User: The target is probable small nuclear ribonucleoprotein E.

Target sequence: MSFKGNPKVQKVMVQPINLIFRYLQNRSRVQVWLYENISLRIEGHIVGFDEYMNLVLDDAEEVYVKTRQRRNLGRIMLKGDNITLIQNVSPTKD

Starting minibinder: EEFIFISKKNLYKFLEKLRREYGSKEEVRGLGFEEIKKLLKKDKVFGQFSEEQLDVATDMFKEIIRQ

Co-folded model of the target and the binder:
Amino acid sequence: MSFKGNPKVQKVMVQPINLIFRYLQNRSRVQVWLYENISLRIEGHIVGFDEYMNLVLDDAEEVYVKTRQRRNLGRIMLKGDNITLIQNVSPTKD
Amino acid sequence: EEFIFISKKNLYKFLEKLRREYGSKEEVRGLGFEEIKKLLKKDKVFGQFSEEQLDVATDMFKEIIRQ
């Protein structure tokens, strides 16, 4: 009956657009896990989004999961259909 | 570690894989929380999830198959 998961995580997943908007306002840095591509993730600051979860990321980097190598991409758009999971990786001091 | 979004698209694809294996959505509904979580751990995408992320994904999946 009751969930055993982290209550903060459960509440966050109920209203994803409001949380994305908060990340945009705070200039949070996020790491985006991709659809079916498990070898790399995209990390950057959210500077735009829409109702389809398309994201515009600034100062974006490819992050290769196994080697931890990074490659700068600059400003990119990610299609919402290619997003599996979004994590906040911002330092808390910002 | 905070996360805000798990794609329902990935969960629907996982449901399609299980429907093929179990024959129907009704039989997939018979799977318990721990059974579903173990199956998610074997999936290529969800296998990279933490235990906490898997717990959330499992709950979301059970809600999807209830409908």

Expert: All structures and binding outcomes here are computed predictions, not measurements.

User: What does F3Y/F49I/V56T do in the first trial?

Expert: Predicted affinity is far lower, so the starting sequence remains the working design. Binder Phe49 originally rests against target Trp33, Thr84 and Leu85, and binder Val56 against target Met13, while binder Phe3 makes only glancing contact. The mutant cannot be placed reliably. Losing the Phe49 ring may matter, but the mutations are not separated.

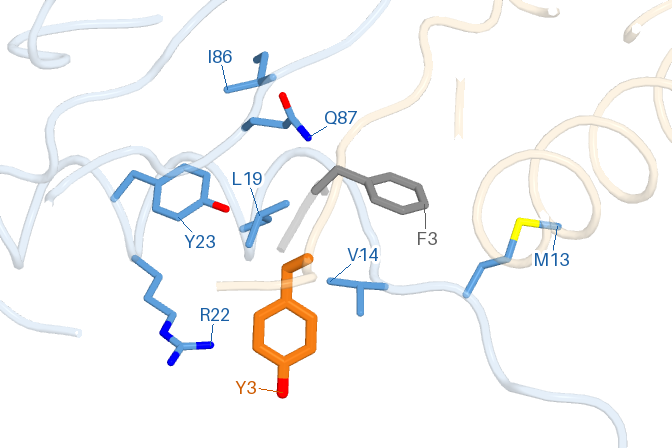
F3Y near target Met13, Ile86 and Gln87, with the old side chain gray, the new one orange and target residues blue. The close-ups each come from a single predicted structure, whose polar contacts are dashed; the text goes by what most predictions agree on, which may be fewer bonds.

User: And V45S/Q48M/Q53W?

Expert: It is predicted to bind more weakly. Beforehand, binder Gln48 lies against target Trp33 and Ile38, binder Gln53 meets target Leu85, and binder Val45 only grazes the surface. Tryptophan may be too bulky here, though no dependable complex emerges to show it.

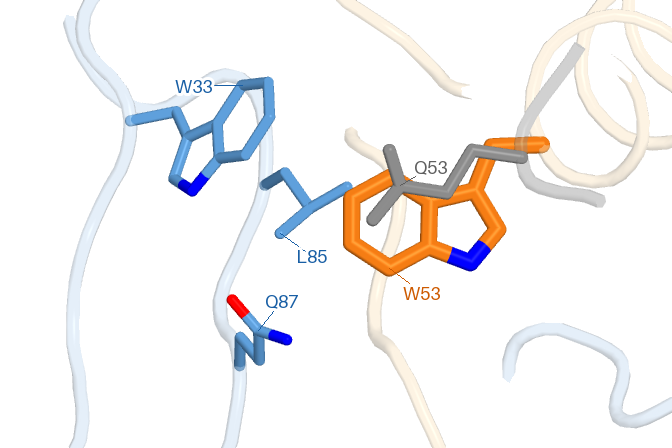
Q53W beside target Trp33, Leu85 and Gln87.

User: What about E2N/F5V/K9R?

Expert: This is a poorer predicted binder, with no trustworthy placement. Binder Glu2 is peripheral, but Phe5 nestles among target Pro16, Met53, Ile83 and Ile86, and binder Lys9 hydrogen-bonds to the backbone of target Asp81. Valine plausibly underfills the ring's hydrophobic site.

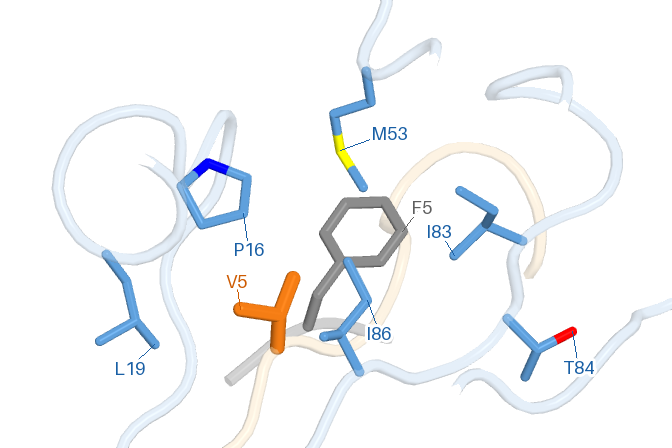
F5V among target Pro16, Met53, Ile83 and Ile86.

User: How does F3E/I4V/V56I fare?

Expert: It is predicted to bind more tightly and becomes the working design. The binder shifts, and its Glu3 lies against target Leu19, forms a salt bridge with Arg22 and makes a backbone hydrogen bond to Tyr23. Binder position 4 stays marginal, while position 56 moves from target Met13 to Val12. Binder Phe5 trades target Ile83 for Ile20, and binder Val45 gains target Tyr35. The new charge pair is one likely contributor.

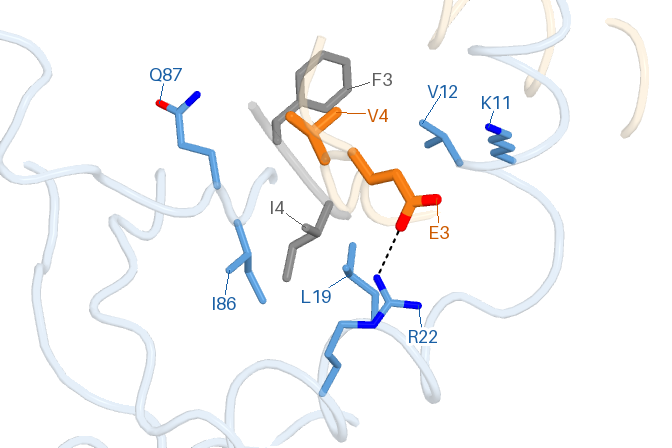
F3E/I4V near target Val12, Leu19 and Arg22, with the old binder laid onto the new pose.

User: What happens with K44R?

Expert: Predicted affinity is higher, and the mutation is kept. In this binder loop, lysine only brushes target Ile38. Arginine settles against it and hydrogen-bonds to the backbone of target Tyr35, probably helped by its longer reach and broad guanidinium group.

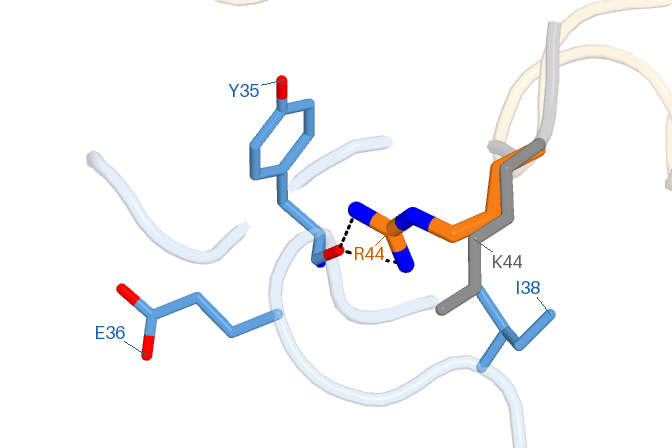
K44R beside target Tyr35, Glu36 and Ile38.

User: And F5V/I6L/R44I?

Expert: The predicted effect is strongly negative. The mutations remove the binder's Phe5 ring and Arg44's hydrogen-bonding group, and reshape Ile6, which sits on target Leu85. No reliable binding mode remains. Both trials containing F5V lose ground, which casts suspicion on it without isolating it.

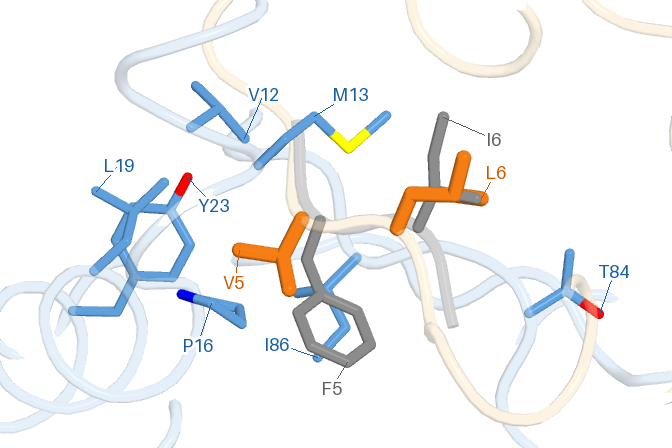
F5V/I6L near target Pro16, Thr84 and Ile86.

User: What does E2L/K9N/I56E do?

Expert: It is expected to reduce affinity. Lys9, in the binder's first helix, forms a salt bridge with target Asp81 and a hydrogen bond to the Tyr52 backbone; the shorter, neutral asparagine keeps neither. Binder position 56 gives up its packing, here against target Lys11, and binder position 2 loses its faint contacts. Lost charge pairing and packing could both contribute.

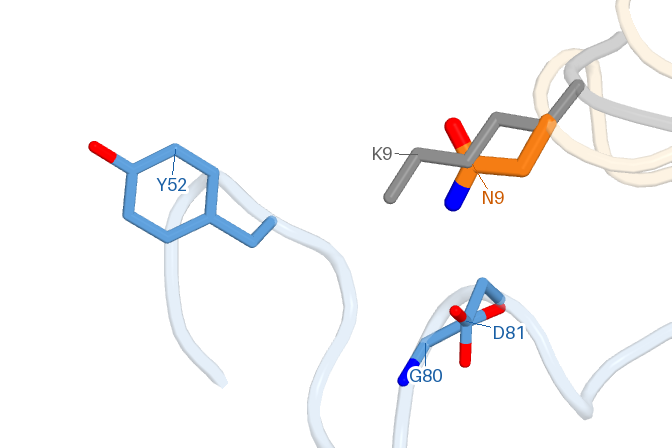
K9N beside target Tyr52, Gly80 and Asp81.

User: How about K13R?

Expert: Predicted affinity is essentially unchanged, so the binder keeps Lys13. Both side chains lean on target Tyr35. Arginine adds a hydrogen bond to the backbone of target Asp81, without evident benefit.

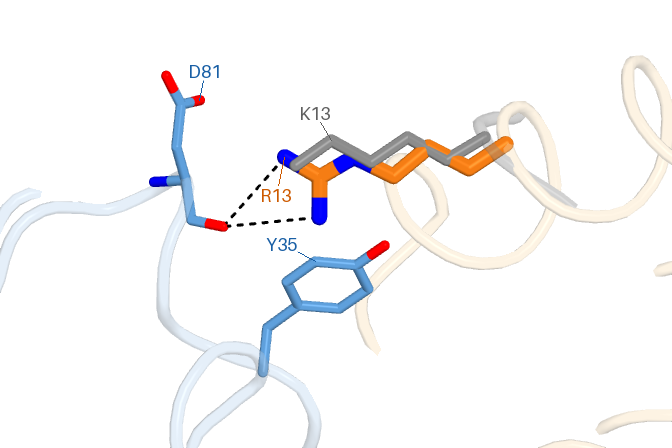
K13R beside target Tyr35 and Asp81.

User: What comes of E1S/N10A/D59A?

Expert: It is a far better predicted binder and becomes the working design. In the binder's first helix, Ala10 gives up asparagine's hydrogen bond to the target Ile83 backbone, but keeps target Tyr35 and adds Thr84. Binder Ala59 just reaches target Val9, and binder position 1 stays uninvolved. A small side chain may fit more snugly at position 10, and removing two negative charges may help, but these modest contact changes don't explain so large a gain.

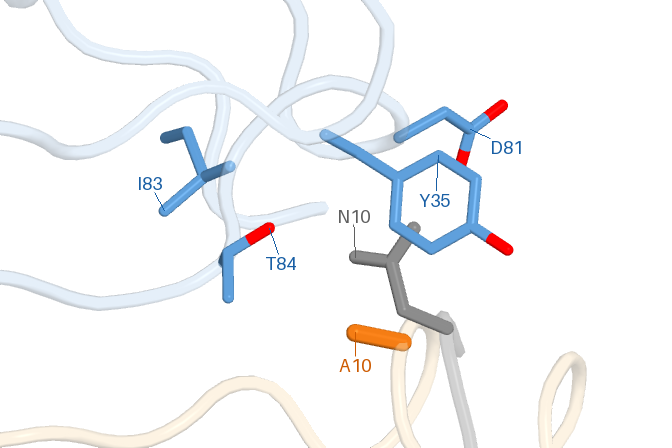
N10A among target Tyr35, Ile83 and Thr84.

User: And Q48E/I56T/A59M?

Expert: Predicted affinity is lower. Binder Glu48 retains target Trp33 but loses glutamine's contact with Ile38 and hydrogen bond to Arg41, despite a charge that might suit arginine. Binder Thr56 lets go of target Met13, and binder Met59 finds no lasting partner. Contacts elsewhere rearrange, and a new salt bridge from binder Lys17 to target Glu36 apparently cannot compensate.

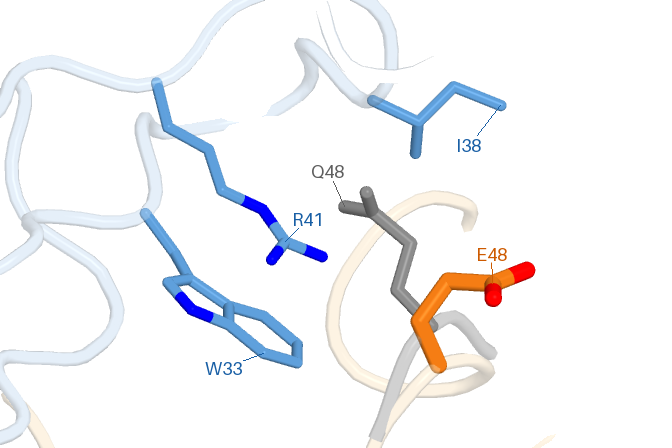
Q48E beside target Trp33, Ile38 and Arg41.

User: What does Q53A do alone?

Expert: The predicted effect is negative. Gln53, in the binder's fourth helix, rests on target Leu85, which alanine cannot reach. Although glutamine is polar at its tip, its methylene groups probably provide useful packing.

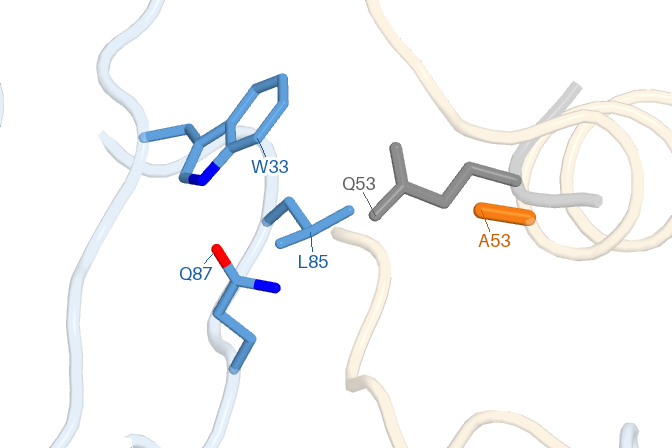
Q53A near target Trp33, Leu85 and Gln87.

User: And E3F?

Expert: Restoring phenylalanine is expected to reduce affinity. Binder Phe3 preserves the contact with target Leu19 and the backbone hydrogen bond to Tyr23, but cannot pair with Arg22. This single mutation suggests that the salt bridge matters, even though another appears between binder Asp55 and target Lys8.

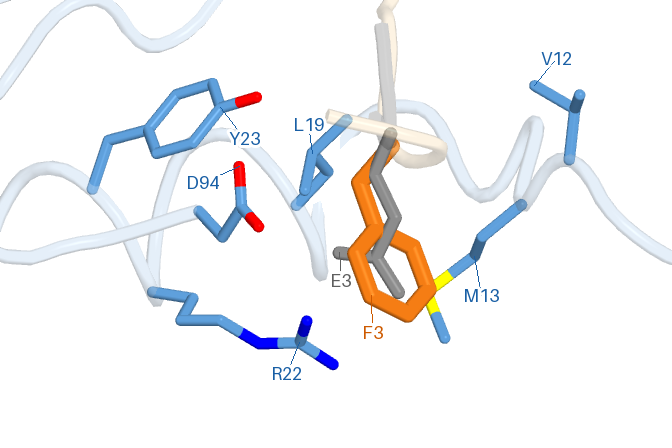
E3F beside target Leu19, Arg22 and Tyr23.

User: How does I6S/G32M/D55Q fare?

Expert: It is predicted to bind much more weakly. Small, polar Ser6 in the binder only skims target Leu85, where isoleucine fitted closely. The binder shifts, its Glu3 losing the bonds to target Arg22 and Tyr23, and its Phe49 leaving target Thr84. Binder positions 32 and 55 have no stable contact before or after, making I6S the likeliest cause, though effects on the fold are possible.

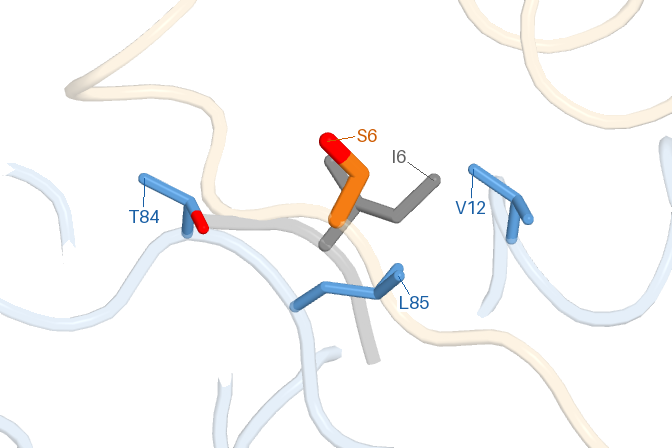
I6S near target Val12, Thr84 and Leu85.

User: What about S7V/K17M/D55W?

Expert: This is a much poorer predicted binder. Binder Val7 keeps the backbone pairing with target Thr84 but lacks serine's hydroxyl for bonding to the Ile83 backbone. Binder Met17 loses a light touch on target Tyr35, binder Trp55 gains target Val9, and binder Glu3 slips off target Leu19. Covering a backbone polar group without satisfying it may be part of the cost.

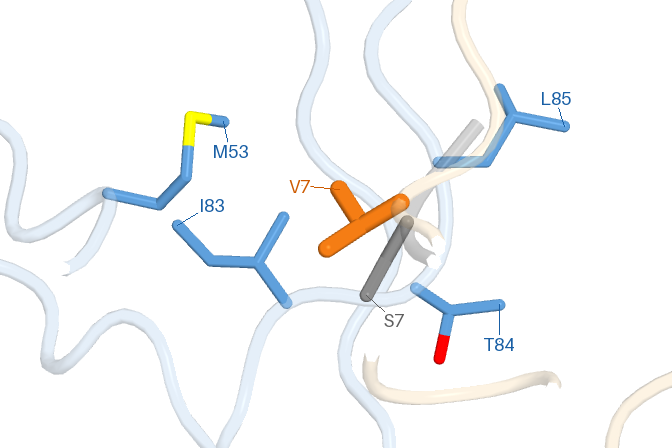
S7V beside target Ile83, Thr84 and Leu85.

User: And F5Y/F46A/F49D?

Expert: Predicted affinity is far lower, and the binder's placement becomes uncertain. Its Tyr5 brings a hydroxyl to a hydrophobic site, and its Asp49 puts a charge where a ring covered target Trp33 and Leu85. Binder Phe46 hardly meets the target but may support the fold. Any of these changes could be responsible.

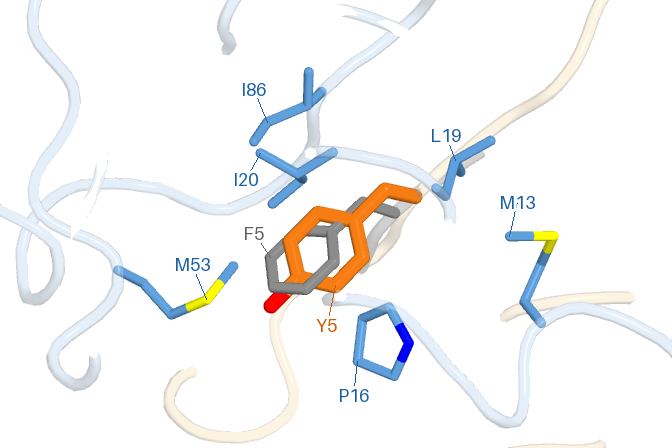
F5Y among target Pro16, Ile20, Met53 and Ile86.

User: What does G32S do?

Expert: The predicted effect is neutral, and the binder keeps Gly32. Neither residue at this loop position holds a contact with the target, consistent with that outcome.

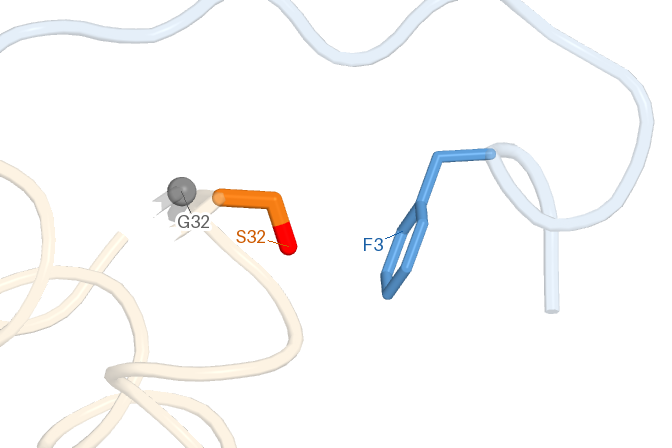
G32S shown with target Phe3.

User: Which design is best overall?

Expert: The working design carrying E1S/F3E/I4V/N10A/K44R/V56I/D59A. It is predicted to bind far more tightly than the start, and its interface is modelled with confidence.

Its sequence: SEEVFISKKALYKFLEKLRREYGSKEEVRGLGFEEIKKLLKKDRVFGQFSEEQLDIATAMFKEIIRQ

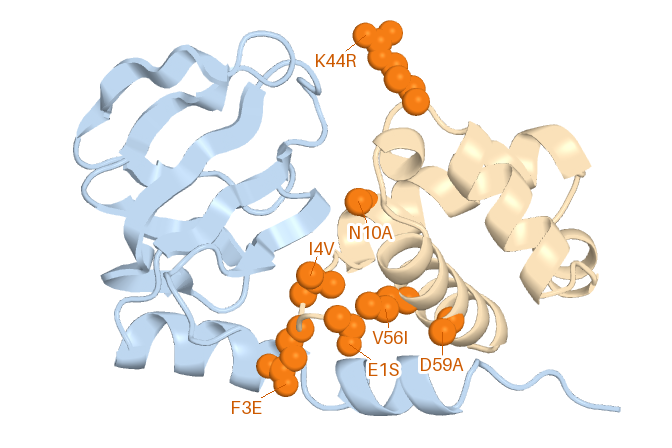
The whole complex, with the target pale blue, the binder pale orange and side chains that differ from the start as orange spheres.

User: What does this target want from a binder?

Expert: The predictions favor a segment that pairs backbones with the target strand at Thr84 and Ile86. Along it, binder Phe5 fills the hydrophobic site of target Pro16, Ile20, Met53 and Ile86, binder Ile6 covers target Leu85, and binder Ser7 offers a hydroxyl to the target Ile83 backbone. Complementary charges flank this segment: an acid at binder position 3 for target Arg22, and a long base at position 9 for target Asp81.

They also favor broad packing around the target's Trp33, Tyr35, Ile38 and Leu85, supplied by the binder's aromatic Phe49, small Ala10 and long Arg44, Gln48 and Gln53. Hydrophobic binder Ile56 and Met60 cover target Met13.

Single mutations support binder Glu3, Arg44 and Gln53 most directly; the other preferences are inferred from contacts and combined mutations. On that evidence, the predictions disfavor shrinking the hydrophobic anchors or making them polar, removing the Ser7 hydroxyl, shortening Gln53, and breaking either flanking salt bridge.